# Variants of a minibinder against DivK

The target is the polar-differentiation response regulator DivK from Chloroflexota.

Target sequence: MILDKKRIFYFEDDPRNRAIAQMILEHSGAVFGFDRWGSANGIMRLLGFAPIDMILLDLMYPNNVTGYDILRMIKAEPALAGIPVVAVSAADAASEIPKARAAGFSGYIAKPIDMRLFPKQLAEILNHQQVWHGR

Starting binder: ALAEIARRAERLIEREARRRERESEGVSQAESESDDDALADLVRFVARATKGNEALYFRAISRIFEIWARA

Folding the sequences together gives this model.
């Protein structure tokens, strides 16, 4: 399996998007963690899931919180700062990819995710390849 | 199995709609955690129902995408 035993955590408020990602990634062998972002507990949830191979972030959250805000919090935590963080977003990829790259994301994947491509995209990022895909 | 997967996916849409209506009326977040349980049940059901059957797995995920896209 292409993601065998990789520990991947996804912050996503939409339970349907979380479920689809979980089914796809667990089918590929990953150990999947998730949470809604809406509390100060997010960093504690990541620390509890450690060791973490990758973090997936939606870019838009309720109450004007963005994935950029969450990325900054992750990078500020020494135990998490080295973990690749991948943006998964419905935003316009042409305008968003340059911002995500400059902010220090390790990759960008446009929503809706492709069930056949998504595991390969994440495996490529884990193998230090560049994945900055709009749909 | 596809029919049962579809039925469960549709029930999650209805549960979400009821939750949103109750939240606009001030109902607590505890029901949101019940929705997370129903979702976990769906994920487990799909994994069991499609075990060893790659074609069924992709059909199941595609069907769930279709149902949830209409909501």
């Amino acid at each position: 399996m292409i993601l065998d035993k990789k520990r991947i955590f996804y912050f996503e408020d939409d339970p349907r998007n979380r479920a689809i990602a979980q089914m796809i990634l667990e089918h590929s062998g990953a150990v999947f963690g998730f949470d809604r972002w809406g509390s100060a507990n997010g960093i504690m949830r990541l620390l509890g899931f450690a060791p973490i191979d990758m973090i997936l972030l939606d870019l838009m959250y309720p109450n004007n919180v963005t994935g950029y805000d969450i990325l900054r919090m992750i990078k500020a935590e020494p135990a998490l700062a080295g973990i690749p963080v991948v943006a998964v977003s419905a935003a316009d990829a042409a305008s968003e990819i340059p911002k995500a790259r400059a902010a220090g994301f390790s990759g960008y994947i446009a929503k809706p995710i492709d069930m056949r491509l998504f595991p390969k995209q994440l495996a490529e990022i884990l193998n230090h390849q560049q994945v900055w895909h709009g749909r | 199995a596809l029919a049962e997967i579809a039925r469960r996916a549709e029930r999650l849409i209805e549960r979400e709609a009821r939750r949103r209506e109750r939240e606009s009326e001030g109902v607590s977040q505890a029901e949101s955690e019940s929705d997370d349980d129903a979702l976990a049940d769906l994920v487990r059901f799909v994994a069991r129902a499609t075990k060893g059957n790659e074609a069924l797995y992709f059909r199941a995920i595609s069907r769930i995408f279709e149902i949830w896209a209409r909501a």

All structures and binding outcomes described here are computed predictions, with no experimental measurement behind them.

## Contacts around DivK Met115, Met23 and Ile20

Trial 1, Ser62→Ala in binder helix 3, leaves predicted affinity essentially unchanged. Either small side chain only grazes target Met115, so the hydroxyl appears to contribute little. The starting binder remains the parent sequence, which is replaced only when a variant ranks better.

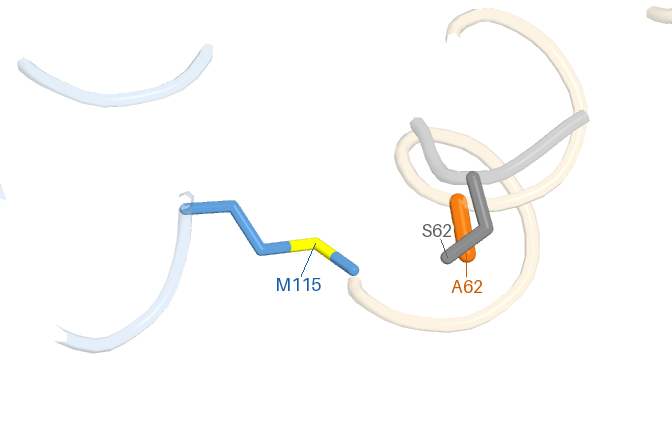
Ser62→Ala beside target Met115, with the old side chain gray, the new one orange and the target blue. Dashes in these pictures mark polar contacts in a single prediction; the text counts only contacts that most of the models share.

In trial 2, Ile13→Glu/Val46→Met ranks level with the parent sequence. On helix 1, Glu13 forms a salt bridge to target Arg16 while binder Glu16 loses its own, suggesting that one charge pair simply replaces another. On helix 2, Met46 lies against target Met23 as valine does.

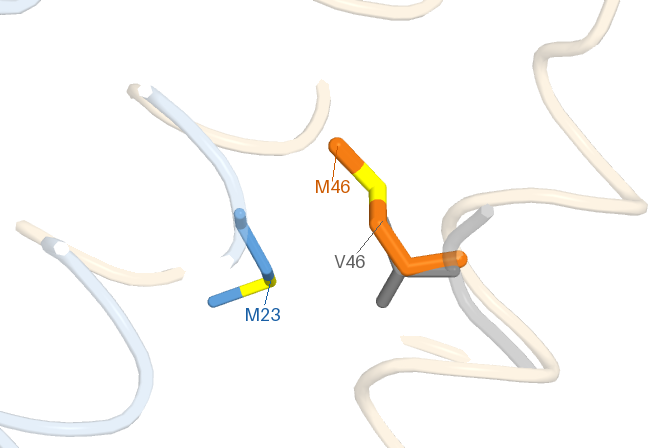
Val46→Met beside target Met23.

Ala40→Gln/Phe65→Gln, in trial 3, comes out ahead in the prediction and is carried forward. Gln40 reaches from helix 2 to hydrogen-bond with target Gln22, where alanine has no stable contact. On helix 3, Gln65 keeps phenylalanine's contact with target Ile20 but gives up Met115. The hydrogen bond may outweigh the lost packing, although neither mutation is tested alone.

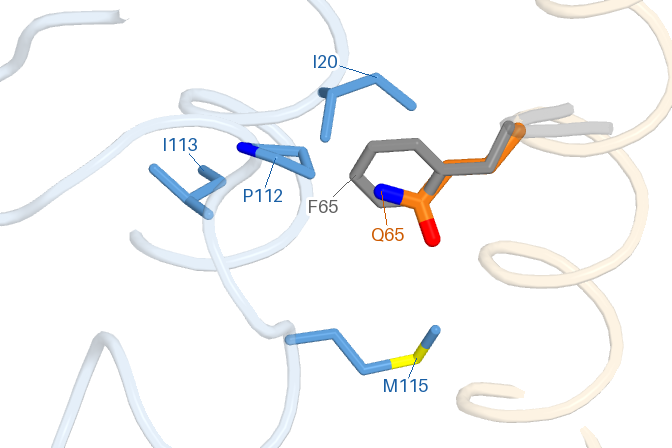
Phe65→Gln with target Ile20, Pro112, Ile113 and Met115.

With Tyr57→Asp/Trp68→Gln in trial 4, predicted affinity is far lower, and the pair is discarded. In the parent sequence, these helix 3 aromatics cover separate patches: Tyr57 meets target His27, while Trp68 lies across target Arg16, Ala19 and Ile20 and makes a backbone hydrogen bond with Arg16. The variant cannot be placed reliably on DivK, so its contacts are unknown. Smaller polar groups probably fail to replace the broad ring surfaces, but the loss cannot be assigned to either position.

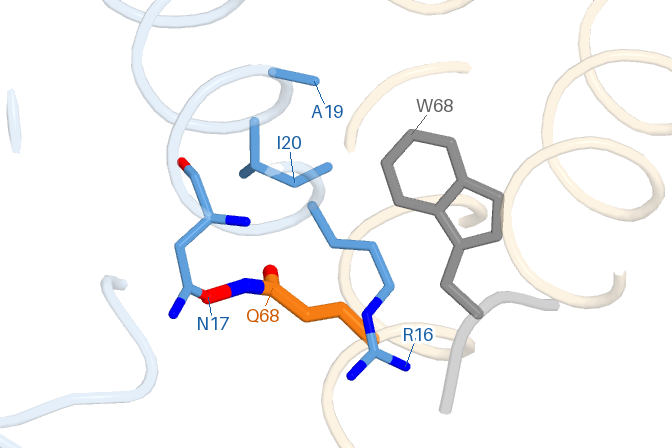
Trp68→Gln with target Arg16, Asn17, Ala19 and Ile20.

## The DivK helix face at Gln22, Met23 and Glu26

Trial 5 places Val43→Lys in helix 2 and is predicted to weaken binding, so valine stays. Valine fits against target Ala19, Gln22 and Met23. Lysine keeps the latter two and pairs with target Glu26, but loses Ala19, and binder Asp36 loses its salt bridge to target Arg36. A compact nonpolar fit seems more valuable here than the added ion pair.

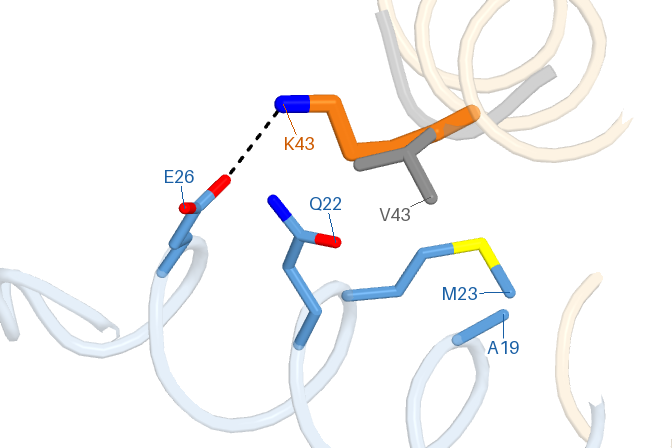
Val43→Lys with target Ala19, Gln22, Met23 and Glu26.

Val46→Met/Ser62→Ile makes no appreciable difference to the ranking in trial 6 and is not retained. Position 46 still contacts target Met23, now joined by binder Leu42, and Ile62 rests against target Met115, which serine scarcely reaches. More hydrophobic contact thus need not raise predicted affinity.

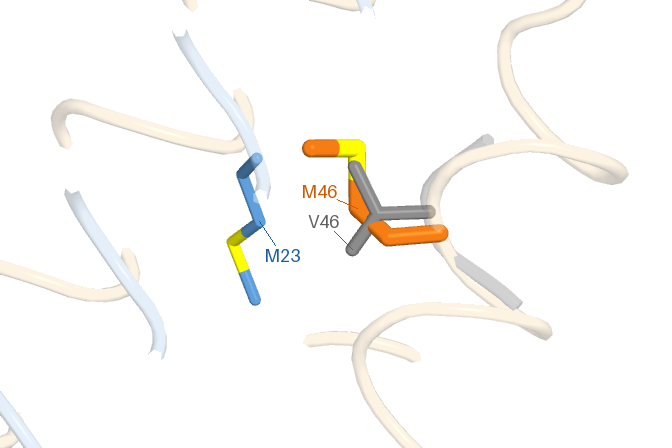
Val46→Met next to target Met23.

In trial 7, Gln40→Glu/Val43→Asp ranks worse and is dropped. Position 40 loses its hydrogen bond to target Gln22. Asp43 supplies another and still touches target Met23, but sits near the negative charge of target Glu26. Repulsion and the cost of stripping water from a carboxylate are plausible causes, though the two helix 2 mutations are not separated.

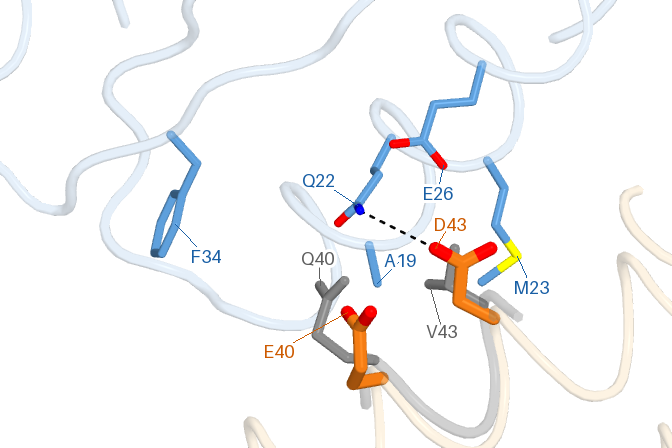
Gln40→Glu/Val43→Asp with target Ala19, Gln22, Met23, Glu26 and Phe34.

## The flanks at DivK Arg16, Arg116 and His27

Predicted affinity increases with Ile13→Gly in trial 8, and this helix 1 mutation joins the parent sequence. Isoleucine has no persistent target contact, and glycine only brushes target Arg16. Nearby, binder Glu16 settles against target Pro15 and Arg16, despite approaching the like charge of Asp14. Glycine usually destabilizes helices, so the benefit may be indirect, with the missing side chain making room for its neighbor.

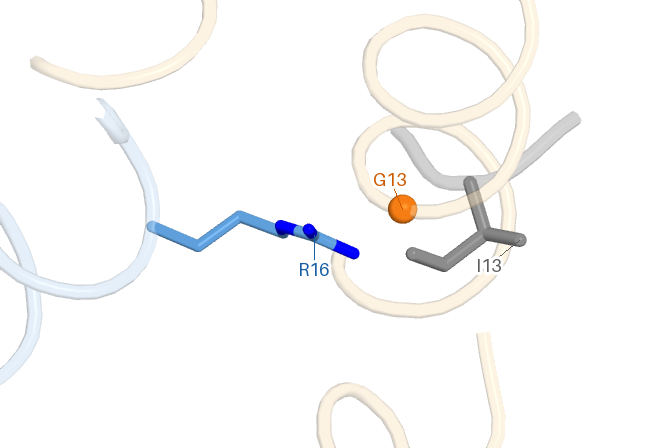
Ile13→Gly beside target Arg16.

Trial 9, Phe58→Glu in helix 3, is predicted to strengthen binding and is kept. Phenylalanine leans on target loop residues Met115 and Arg116. Glutamate preserves the Met115 contact and forms a salt bridge with Arg116. This charge match apparently outweighs two losses elsewhere: the bridge from binder Asp36 to target Arg18, and a hydrogen bond from binder Tyr57 to the backbone of target Met23.

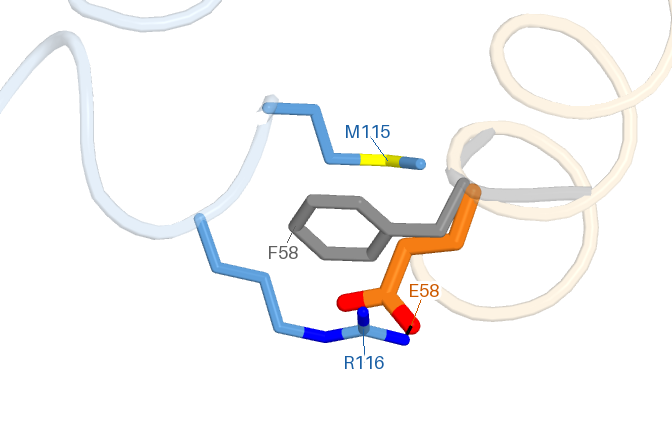
Phe58→Glu with target Met115 and Arg116.

The adjacent Tyr57→Thr comes out behind in the prediction in trial 10, so tyrosine remains. Both residues touch target His27, and binder Asp36 even regains its bridge to target Arg18. The short, branched threonine probably covers the histidine less effectively than an aromatic ring.

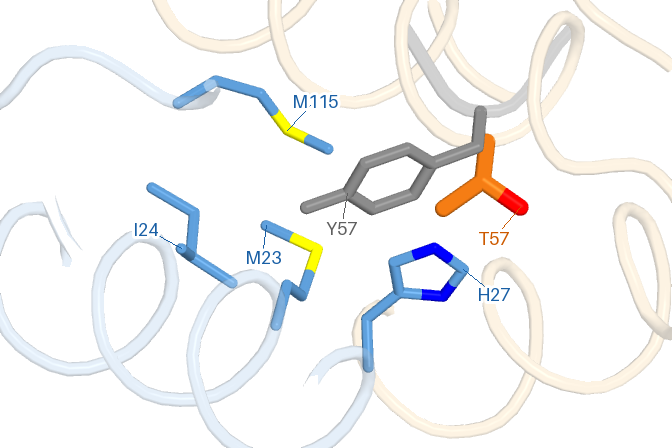
Tyr57→Thr with target Met23, Ile24, His27 and Met115.

## Nonpolar patches at DivK Pro15 and Met23

For Leu39→Thr in helix 2, trial 11 finds about the same predicted affinity, and the parent sequence stands. Leucine touches target Pro15 and Ala19, whereas threonine reaches only Ala19. Gains elsewhere may compensate, as binder Asp36 pairs with target Arg18 and binder Ile61 meets target Ile20.

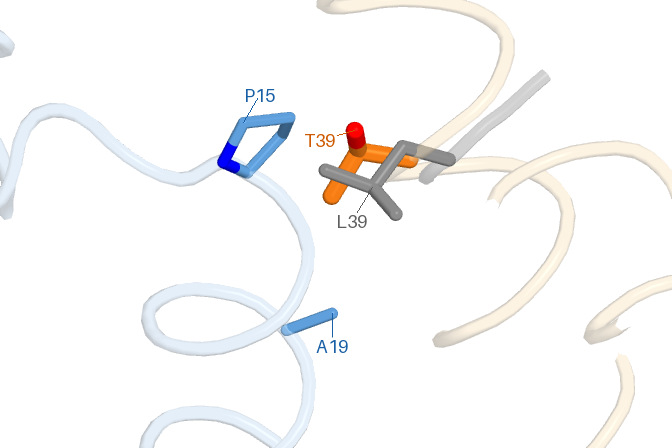
Leu39→Thr with target Pro15 and Ala19.

Trial 12 combines Glu31→Phe/Ile61→Asp, and predicted affinity decreases sharply; neither is kept. On helix 2, Phe31 trades salt bridges with target Arg18 and Arg36 for packing against Arg36. On helix 3, Ile61 sits among target Met23, Ile24 and Met115, of which aspartate retains only Met115. Binder Ile64 also loses target Ile20, and binder Gln65 loses its hydrogen bond to the backbone of target Ile113. A charge in this hydrophobic patch is probably costly, though the lost bridges may also contribute.

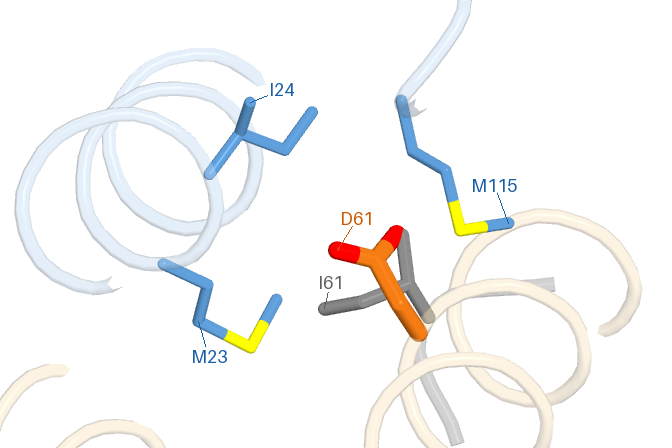
Ile61→Asp with target Met23, Ile24 and Met115.

The helix 2 pair Asp35→Leu/Leu39→Thr ranks better in trial 13 and is adopted. Thr39 now contacts both target Pro15 and Ala19, while neither residue at position 35 steadily touches DivK. Elsewhere, binder Arg19 and Asp36 gain salt bridges to target Asp13 and Arg18, respectively, and binder Ser32 meets target Arg36. Because Leu39→Thr alone is neutral in the same parent sequence, the comparison points to Leu35, at least alongside Thr39. It may act by stabilizing the helix or thinning a run of acidic residues.

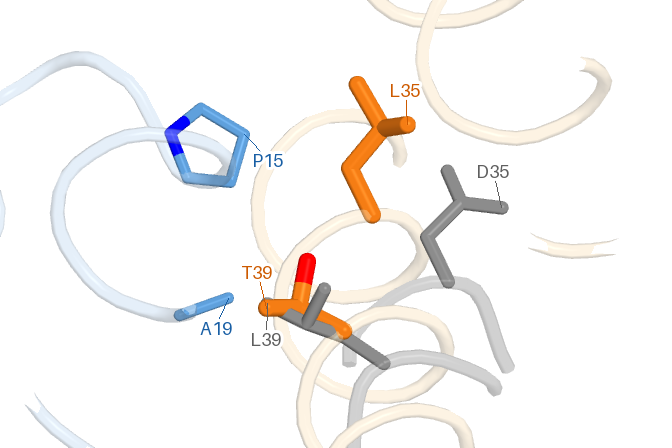
Asp35→Leu/Leu39→Thr with target Pro15 and Ala19.

Tyr57→Phe, in trial 14, roughly ties with the parent sequence and is not carried forward. The ring still lies against target His27 and also reaches Met23, while binder Glu54 gains packing against His27. Together with the threonine result, this suggests that the ring matters more than the hydroxyl.

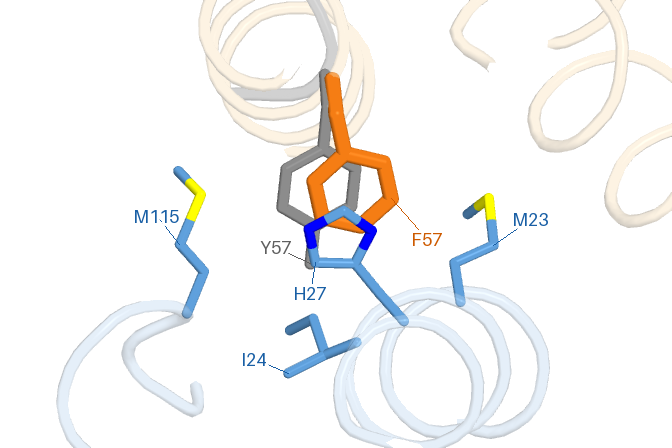
Tyr57→Phe with target Met23, Ile24, His27 and Met115.

## The charged edge at DivK Asp13, Asp14 and Arg36

In trial 15, Ser32→Leu/Ala71→Gln gives higher predicted affinity, and both mutations are retained. Leu32 on helix 2 contacts target Arg36, as serine does, and the binder's C-terminal residue 71 still only skims target Arg16. Binder Arg19 moves near the like charge of target Arg36. Leucine may cover the arginine's aliphatic stem better, but the contacts do not clearly explain the gain or single out either mutation.

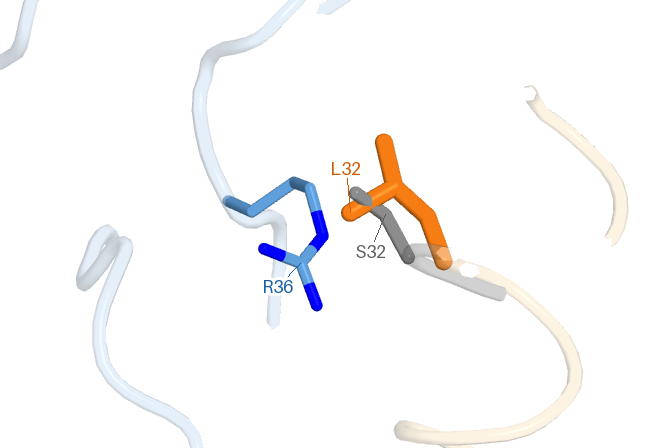
Ser32→Leu beside target Arg36.

Glu16→Trp/Thr39→Tyr leaves the ranking about where it is in trial 16 and is not adopted. On helix 1, Trp16 replaces a like-charge approach to target Asp14 with a hydrogen bond and packing, while keeping target Pro15 and Arg16. Tyr39 retains target Pro15 and exchanges Ala19 for Arg16, with which binder Trp68 regains a backbone hydrogen bond. However, binder Arg19 and Arg20 both lose salt bridges to target Asp13, possibly cancelling these gains.

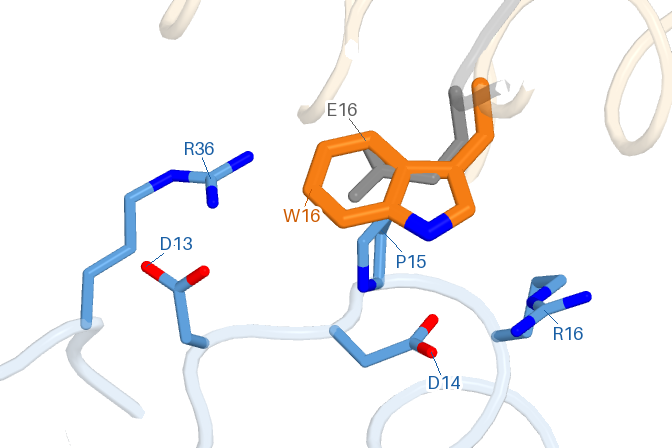
Glu16→Trp with target Asp13, Asp14, Pro15, Arg16 and Arg36.

## The whole interface

The best design is that of trial 15, which ranks far better than the starting binder and has a confidently predicted interface. It carries Ile13→Gly/Ser32→Leu/Asp35→Leu/Leu39→Thr/Ala40→Gln/Phe58→Glu/Phe65→Gln/Ala71→Gln.

Final sequence: ALAEIARRAERLGEREARRRERESEGVSQAELESLDDATQDLVRFVARATKGNEALYERAISRIQEIWARQ

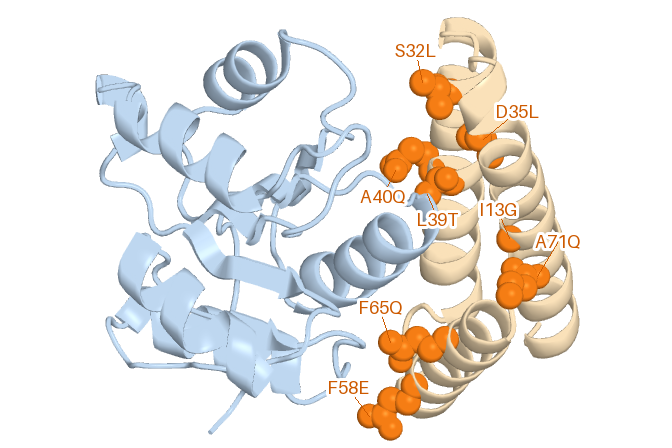
The final complex, with DivK pale blue, the binder pale orange and side chains that differ from the start shown as orange spheres.

The predictions favor a nonpolar center over target Ala19, Ile20, Met23, Ile24 and Met115. The binder supplies it with a compact Val43, aliphatic residues at 46, 61 and 64, and the broad ring of Trp68. An aromatic residue at binder position 57, either tyrosine or phenylalanine, suits target His27.

Around this center, the preferred designs match polar partners: binder Glu58 with target Arg116, binder Gln40 with target Gln22, and binder Gln65 with the backbone of target Ile113. Binder Asp36 pairs with target Arg18 and Arg36, and binder Arg19 and Arg20 with target Asp13. Gly13 and Leu35 in the binder appear to help indirectly, while position 39 accepts leucine or threonine.

The predictions argue against a charge at binder position 43, even one that forms a salt bridge, and against losing the ring at 57. Aspartate at 61 and glutamine at 68 are also best avoided, although that evidence comes from paired mutations. Extra hydrophobic bulk at 46 and 62 brings no predicted benefit.